# Side-chain replacements in a minibinder against an Asgard Roadblock/LAMTOR2 protein

The target was a Roadblock/LAMTOR2 domain-containing protein from the Asgard group, or possibly one domain of it.

Target sequence: MGKVEDVKEILEQLEKRASDIVGTAVIRTNGLVVTSAFPDETNERMIAAMSAALLGTSKRTAEALYNGNFKSLNLELDQGNMFLISAGPVILVAITTQEPNVGLLTLEMEESSKKIRKIFEEVD

Starting minibinder, 74 residues: SLNFNLTDEQKKALVRAYEALYKGEQKLYKQFLKEYKEAKKAGDKKRAKKAKGLIINVEDTMEAIETIIEELKK

A model of the two together, with the target as the first chain:
């Protein structure tokens, strides 16, 4: 089973374990989608690109403040959240419903990001 | 559900905003490229590596903004 299929399975399991999640994607840092699990008729390309634009500024902030690396960002909106977390060379993105269980969301996103990171970093 | 429901006027305004952001990224690209070249001249490998990382970050961000603009014009 290829890396994309392995990652897709991780996304599907993440969505089962965190019911506040509406959809997920794994993206490259330039906004290209590796794989995703969104409802039909979702503009995944736009979601991924907007996530990558936010990521660009966030990485610069980490570098400027601490000479550090980006780890995660939770953008809390009145209609839902956009959650970004580093997974090695890629980014795990989740879109949630309004007022998600942030404790559960954070734990599940962290666990999934570790699994995804292993898939992409095992060959390096 | 996860669709962007934008009027033509909203799309045009967002395109102008993202084009302005893109121009800002181009200025940063030039700045970081200058820093990279200066670090290379000085033999400062650590400074050069940092500058190169910032260049890649800007390139990725510019590509993301290009995609946003492209999607808005559909």
């Amino acid at each position: 089973m290829g890396k994309v299929e392995d990652v897709k399975e991780i996304l599907e399991q993440l969505e089962k374990r965190a019911s506040d999640i509406v959809g997920t994607a794994v993206i490259r840092t330039n906004g290209l989608v590796v794989t995703s699990a969104f409802p039909d008729e979702t503009n995944e390309r736009m979601i991924a690109a907007m996530s990558a634009a936010l990521l660009g500024t966030s990485k610069r902030t980490a570098e400027a403040l601490y000479n550090g690396n980006f780890k995660s960002l939770n953008l809390e909106l009145d209609q839902g959240n956009m959650f970004l977390i580093s997974a090695g060379p890629v980014i795990l993105v989740a879109i949630t419903t309004q007022e998600p269980n942030v404790g559960l969301l954070t734990l599940e996103m962290e666990e999934s990001s570790k699994k995804i990171r292993k898939i992409f970093e095992e060959v390096d | 559900s996860l669709n962007f429901n934008l009027t033509d006027e909203q799309k045009k305004a967002l395109v102008r905003a993202y084009e302005a952001l893109y121009k800002g990224e181009q200025k940063l690209y030039k700045q970081f490229l200058k820093e990279y070249k200066e670090a290379k001249k000085a033999g400062d490998k650590k400074r050069a590596k940092k500058a190169k990382g910032l260049i890649i970050n800007v390139e990725d961000t510019m590509e993301a903004i290009e995609t946003i603009i492209e999607e808005l014009k559909k």

All structures and binding outcomes described here were computed, and none was measured.

The site centred on a helical stretch of the target, where M46, I47, A49, M50, A52 and A53 formed a nonpolar surface. Polar target residues bordered it, including T29, N30, N43, R45 and R60.

The binder's second helix laid A64, T67, I68 and L72 along this surface, while its N-terminal loop placed F4 on it and L2 among target V22, F38, T42, I47 and I95. At the margins, binder E25 paired with target R60, binder E70 and E71 with target R45, and binder K50 with target E63. Each trial altered the best design so far and was judged against it.

## Trial 1: binder W58 and Y71

Replacing V with W at position 58 and E with Y at position 71 made the design far less likely to bind, by the model. On the second helix, V58 had only grazed target R60, but E71 had lain against target M46, hydrogen-bonded to N43 and formed a salt bridge with R45. Tyrosine cannot supply that negative charge, a plausible cost, although the variant could not be placed reliably on the target.

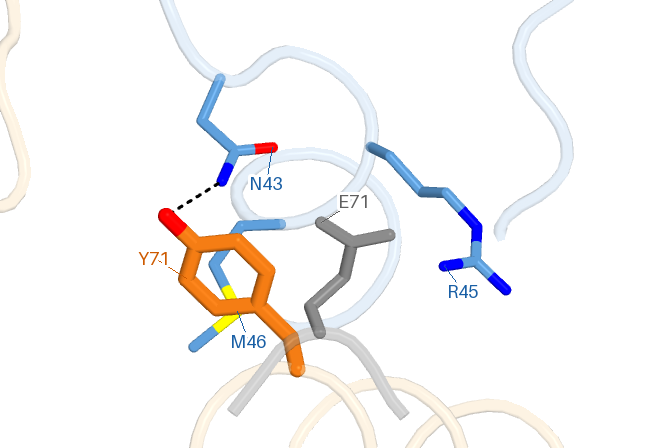
E to Y at position 71 is shown near target N43, R45 and M46, with the old side chain gray, the new one orange and target residues blue. These views use one predicted model apiece and draw its polar contacts as dashes; the text follows the consensus of the predictions, so the two can differ.

## Trial 2: binder W61 and V64

T to W at position 61, with A to V at position 64, came out far behind in the prediction. Both sites lay on the second helix, where T61 had skimmed target A53, G56 and R60, and A64 had rested on target A49 and A52. No dependable complex emerged. Small residues let helices approach closely, so the added bulk may have held them apart.

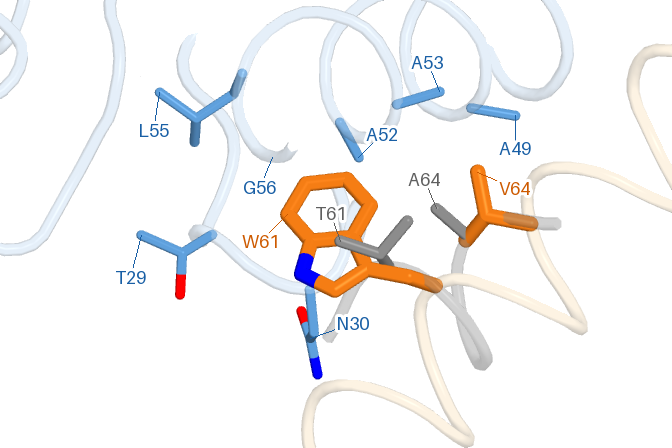
T to W at position 61 and A to V at position 64 appear with target residues including A49, A52, A53 and G56.

## Trial 3: binder K19 and M63

Together, E to K at position 19 and E to M at position 63 were predicted to strengthen binding. Position 19, on the first helix, had no lasting target contact in either form. Binder M63 gave up the glutamate's hydrogen bond to target N30 but still lay against it, and neighbouring A64 gained contact with target A53. Removing a charge from the interface may have eased packing, though neither replacement was tested alone. Both were carried forward.

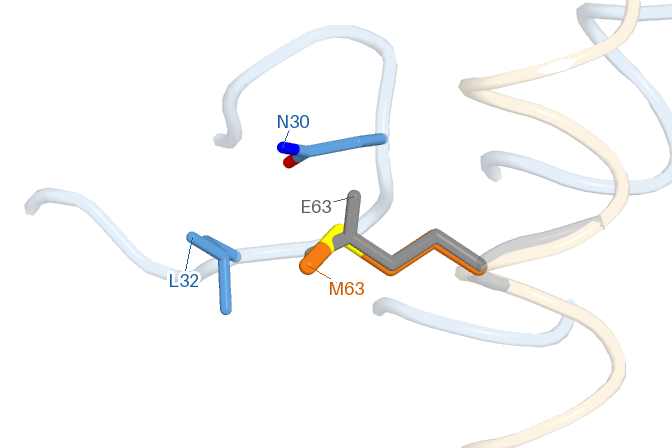
E to M at position 63 is drawn beside target N30 and L32.

## Trial 4: binder D2 and A68

With L to D at position 2 and I to A at position 68, the design came out behind in the prediction. L2 had nestled among target F38, T42, I47 and I95, whereas aspartate found no stable partner. I68 had covered target M46, A49 and M50, while alanine scarcely reached A49. Binder N3 and F4 also lost contacts. Binder Y18 gained one with target M50, apparently too little to offset the lost nonpolar packing.

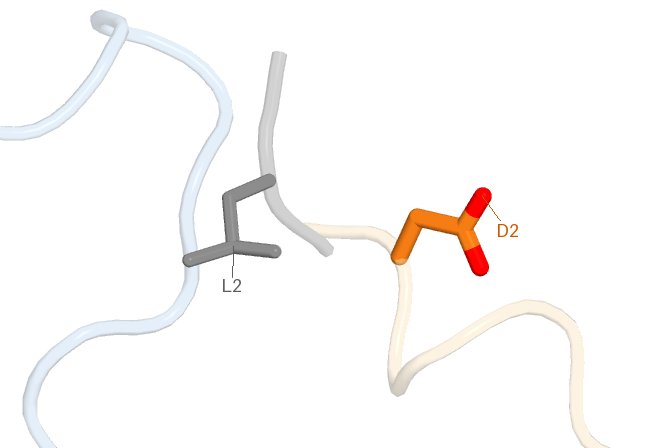
L to D at position 2 is shown with the old binder laid onto the new pose and no target residue near enough to draw.

## Trial 5: binder S60 and K72

D to S at position 60 and L to K at position 72 were predicted to weaken binding greatly. On the second helix, D60 had met target T29 and N30, hydrogen-bonding to T29, and L72 had leaned on target M46. Serine may have been too short for that bond, and lysine too polar beside methionine, but the model gave no trustworthy arrangement in which to check.

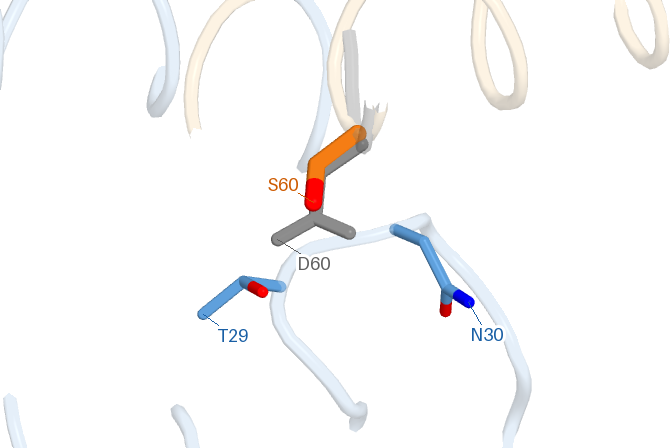
D to S at position 60 appears next to target T29 and N30.

## Trial 6: binder H2 and W68

The variant carrying L to H at position 2 and I to W at position 68 was much less likely to bind, by the model. Its placement on the target was uncertain. Histidine is more polar than the leucine that had sat by target F38 and I47, and tryptophan is much larger than the isoleucine over target M46, A49 and M50. Either mismatch could have mattered.

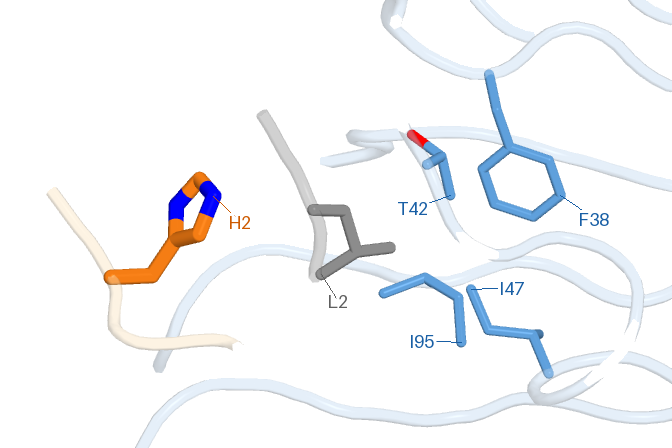
L to H at position 2 is shown by target F38, T42, I47 and I95, with the variant laid onto the earlier design's pose.

## Trial 7: binder K2 and F60

Combining L to K at position 2 with D to F at position 60 sharply weakened predicted binding. The model found no convincing way to seat this variant. Lysine brought a charge to leucine's largely nonpolar site, and the phenylalanine side chain could not reproduce aspartate's hydrogen bond to target T29. Each position had probably received the wrong chemistry for its surroundings.

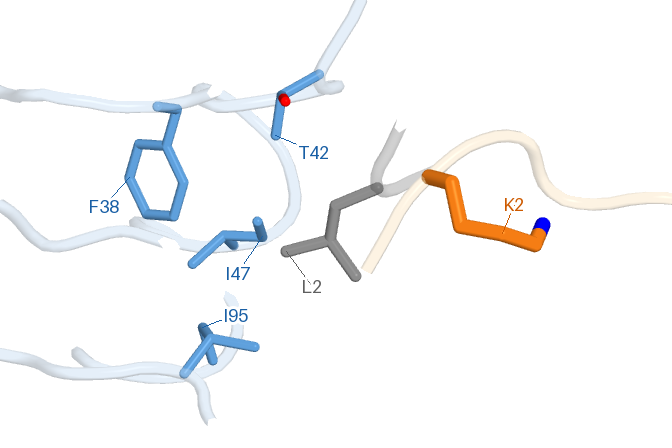
L to K at position 2 is drawn with target F38, T42, I47 and I95.

## Trial 8: binder Q67 and W71

T to Q at position 67, paired with E to W at position 71, fell far behind in the prediction. T67 had rested on target R45 and A49; glutamine instead hydrogen-bonded to the backbone of target N30. W71 lay against target N43 and M46 without the glutamate's hydrogen bond or salt bridge. Binder E70 also lost its bridge, so target R45 was deprived of both acidic partners, a likely contributor.

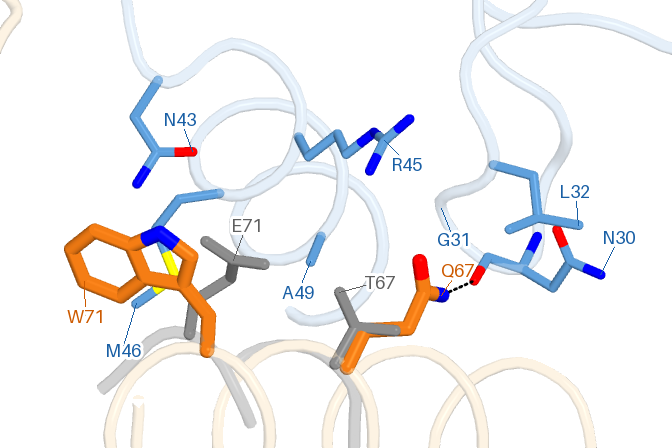
T to Q at position 67 and E to W at position 71 appear with target residues including N30, N43, R45 and M46.

## Trial 9: binder E2 and L68

L to E at position 2 and I to L at position 68 left the design far less likely to bind, by the model. Like aspartate earlier, E2 kept none of leucine's contacts. L68 still met target A49 and M50 but lost M46, and binder F4 parted from target N43. Charge again seemed unsuitable at position 2, although the contacts did not explain why this pair fared worse than that of trial 4.

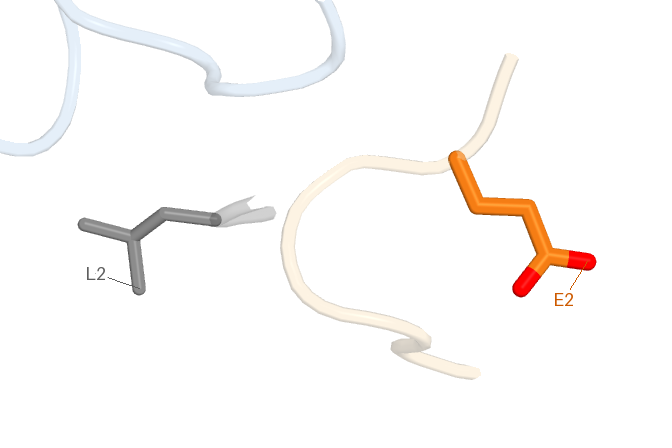
L to E at position 2 is shown with the old binder overlaid on the new pose and no target residue within drawing range.

## Trial 10: binder L25 and I61

For E to L at position 25 with T to I at position 61, the prediction was much weaker binding. In the best design so far, both residues engaged target R60: E25 by a salt bridge from the first helix, T61 by a hydrogen bond from the second. Hydrocarbon side chains can make neither interaction, which may be why no well-defined complex resulted.

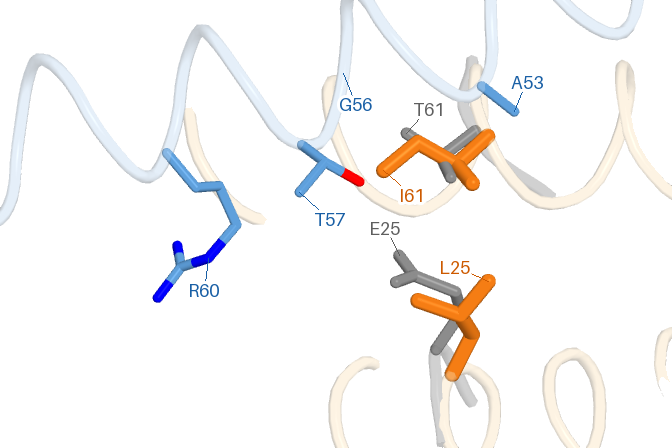
E to L at position 25 and T to I at position 61 are drawn near target A53, G56, T57 and R60.

## Trial 11: binder I4 and E57

The replacements F to I at position 4 and N to E at position 57 came out far behind in the prediction. F4 had spread across target N43, M46, I47 and M50, but the smaller isoleucine merely brushed the first two. N57 had hydrogen-bonded to target R60 and the backbone of G56, whereas E57 lay against target K59. Lost coverage in the loop and lost hydrogen bonds on the helix could both have contributed.

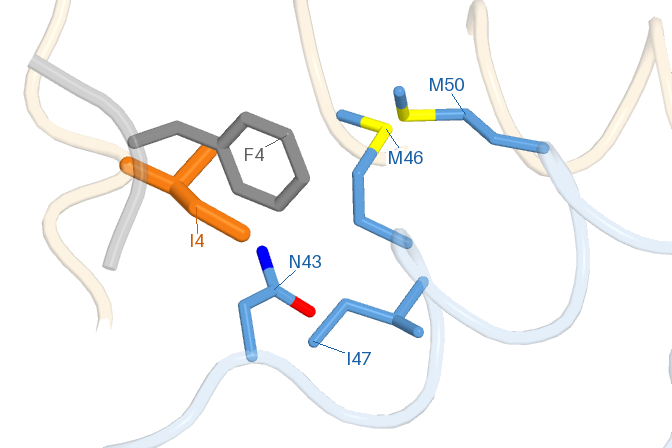
F to I at position 4 appears beside target N43, M46, I47 and M50.

## Trial 12: binder A3 and Q35

N to A at position 3, with E to Q at position 35, made the design more likely to bind, by the model. In the loop, N3 had hydrogen-bonded to the backbone of target E41, while alanine only grazed target E41 and N43. Position 35, on the first helix, had no persistent target contact before or after. Binder Y18 gained contact with target M50, and L2 lost target I95. These mixed changes did not clearly explain the gain. Both replacements were kept.

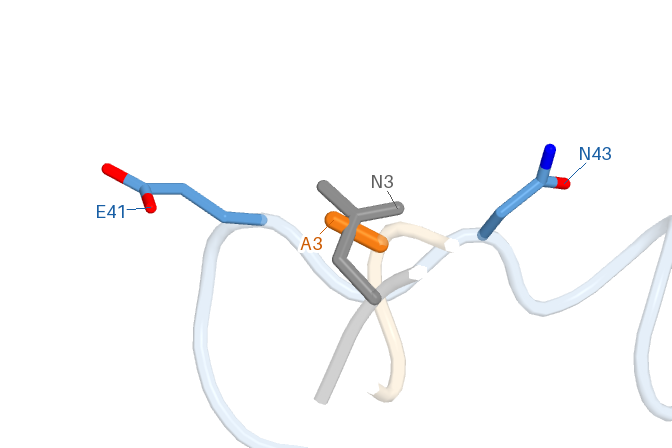
N to A at position 3 is shown with target E41 and N43.

## Trial 13: binder K68 and M72

I to K at position 68 and L to M at position 72 were predicted to weaken binding severely. Both original residues had touched target M46, with I68 also covering A49 and M50. The variant had no reliable placement. Methionine preserved nonpolar character, so the cost of burying lysine's charge seemed the likelier cause, though the pair was never separated.

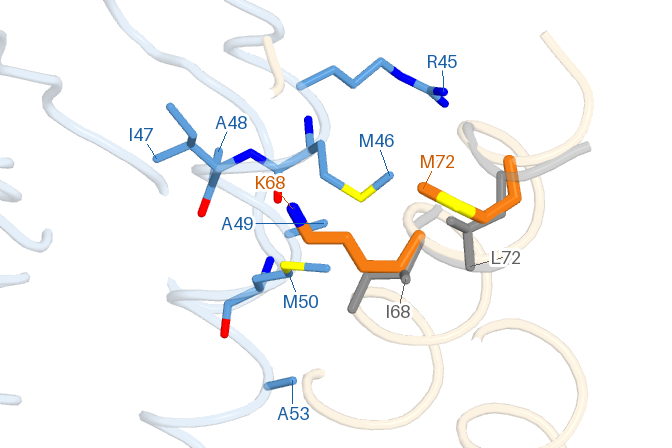
I to K at position 68 and L to M at position 72 appear near target M46, A49 and M50, with the variant laid onto the earlier design's pose.

## Trial 14: binder M68 and D71

After I to M at position 68 and E to D at position 71, the design trailed far behind in the prediction. M68 reached the same target residues as isoleucine. D71 retained contact with target N43 and M46 but no longer engaged R45. Binder Y18 also lost target M50, and A64 lost target A53. Preserving chemical class apparently did not preserve the fit.

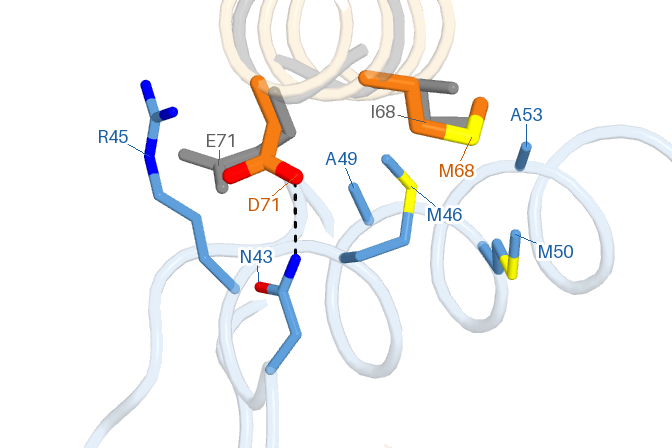
I to M at position 68 and E to D at position 71 are drawn with target residues including N43, R45, M46 and M50.

## Trial 15: binder Y57 and D71

N to Y at position 57, alongside E to D at position 71, made binding much less likely, by the model. Y57 lay against target K59 and R60 without asparagine's hydrogen bonds to G56 and R60. This time D71 kept the salt bridge to target R45, though it again lacked glutamate's packing against that residue. A broken bridge therefore could not explain both aspartate variants; here, reduced packing or the missing N57 bonds may have mattered.

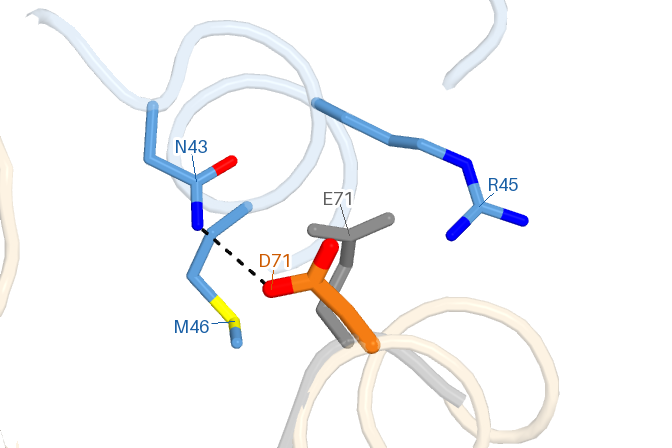
E to D at position 71 is shown beside target N43, R45 and M46.

## Trial 16: binder Y25 and M61

E to Y at position 25 and T to M at position 61 brought a large drop in predicted binding. Y25 exchanged the salt bridge with target R60 for a hydrogen bond to target T57. M61 rested on target G56 and R60 without threonine's hydrogen bond, and binder N57 lost its own bond to R60. Binder Y18 and A64 also shed contacts. As in trial 10, the arginine appeared to need polar partners.

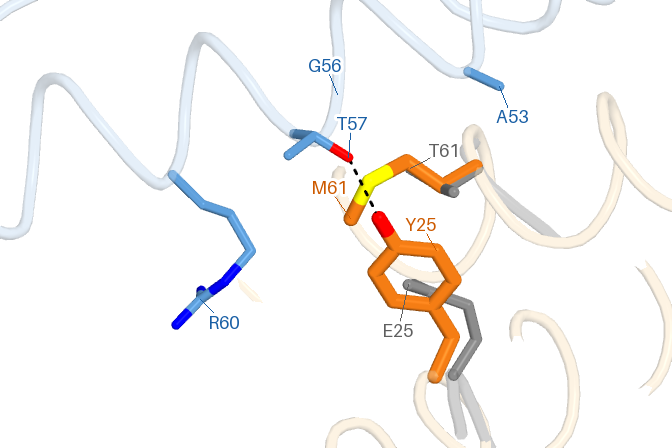
E to Y at position 25 and T to M at position 61 appear with target A53, G56, T57 and R60.

## Trial 17: binder M4 and A63

The design with F to M at position 4 and M to A at position 63 came out far behind in the prediction. M4 maintained none of the aromatic ring's contacts, and A63 hardly reached target N30. Binder L2 also lost a backbone-to-backbone hydrogen bond with target N43, and Y18 left target M50. The ring may have helped seat the loop, but its share of the effect was not isolated.

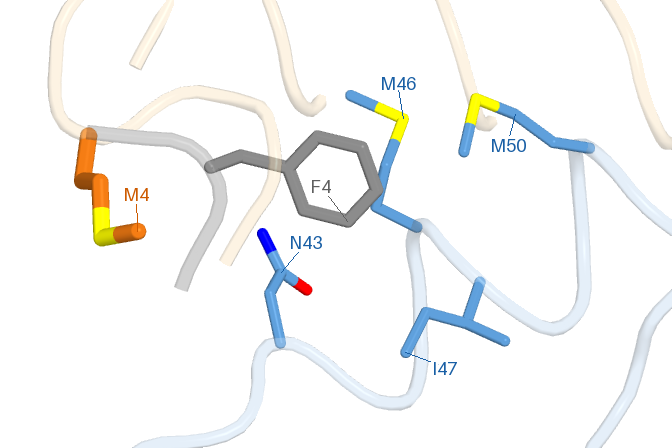
F to M at position 4 is drawn near target N43, M46, I47 and M50.

## The resulting design and what the target wants

The best design overall came from trial 12 and was far more likely to bind than the start, by the model. It carried N to A at position 3, E to K at position 19, E to Q at position 35 and E to M at position 63.

Final sequence: SLAFNLTDEQKKALVRAYKALYKGEQKLYKQFLKQYKEAKKAGDKKRAKKAKGLIINVEDTMMAIETIIEELKK

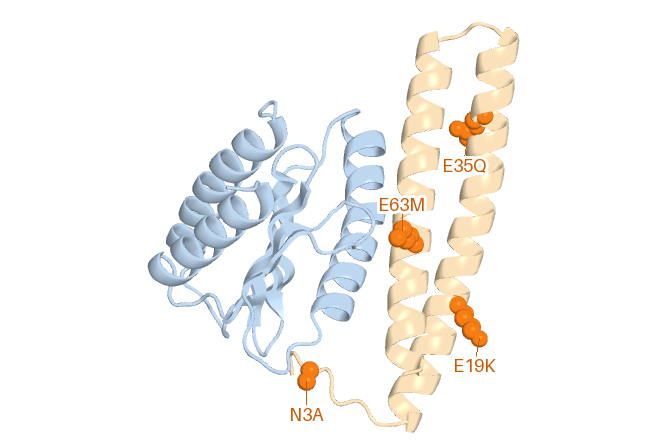
The whole final complex is shown with the target pale blue, the binder pale orange and the side chains that differ from the start as orange spheres.

Because replacements came in pairs, preferences at single positions remained inferences. At the centre, the predictions favored closely fitted nonpolar binder residues: leucine at position 2 against target F38 and I47, phenylalanine at 4 and isoleucine at 68 over target M46 and M50, and leucine at 72 beside M46. A small alanine at 64 suited the target's alanine-rich surface.

Around that centre, they favored polar partners of suitable length: binder E25, N57 and T61 for target R60, binder D60 for target T29, and binder E71 for target N43 and R45.

Designs fell behind in the predictions when they put charge at positions 2, 68 or 72, added bulk at 61 and 64, removed the ring at 4, or disturbed the partners of either target arginine. The favored designs left those residues intact and made their changes at the rim or away from the interface.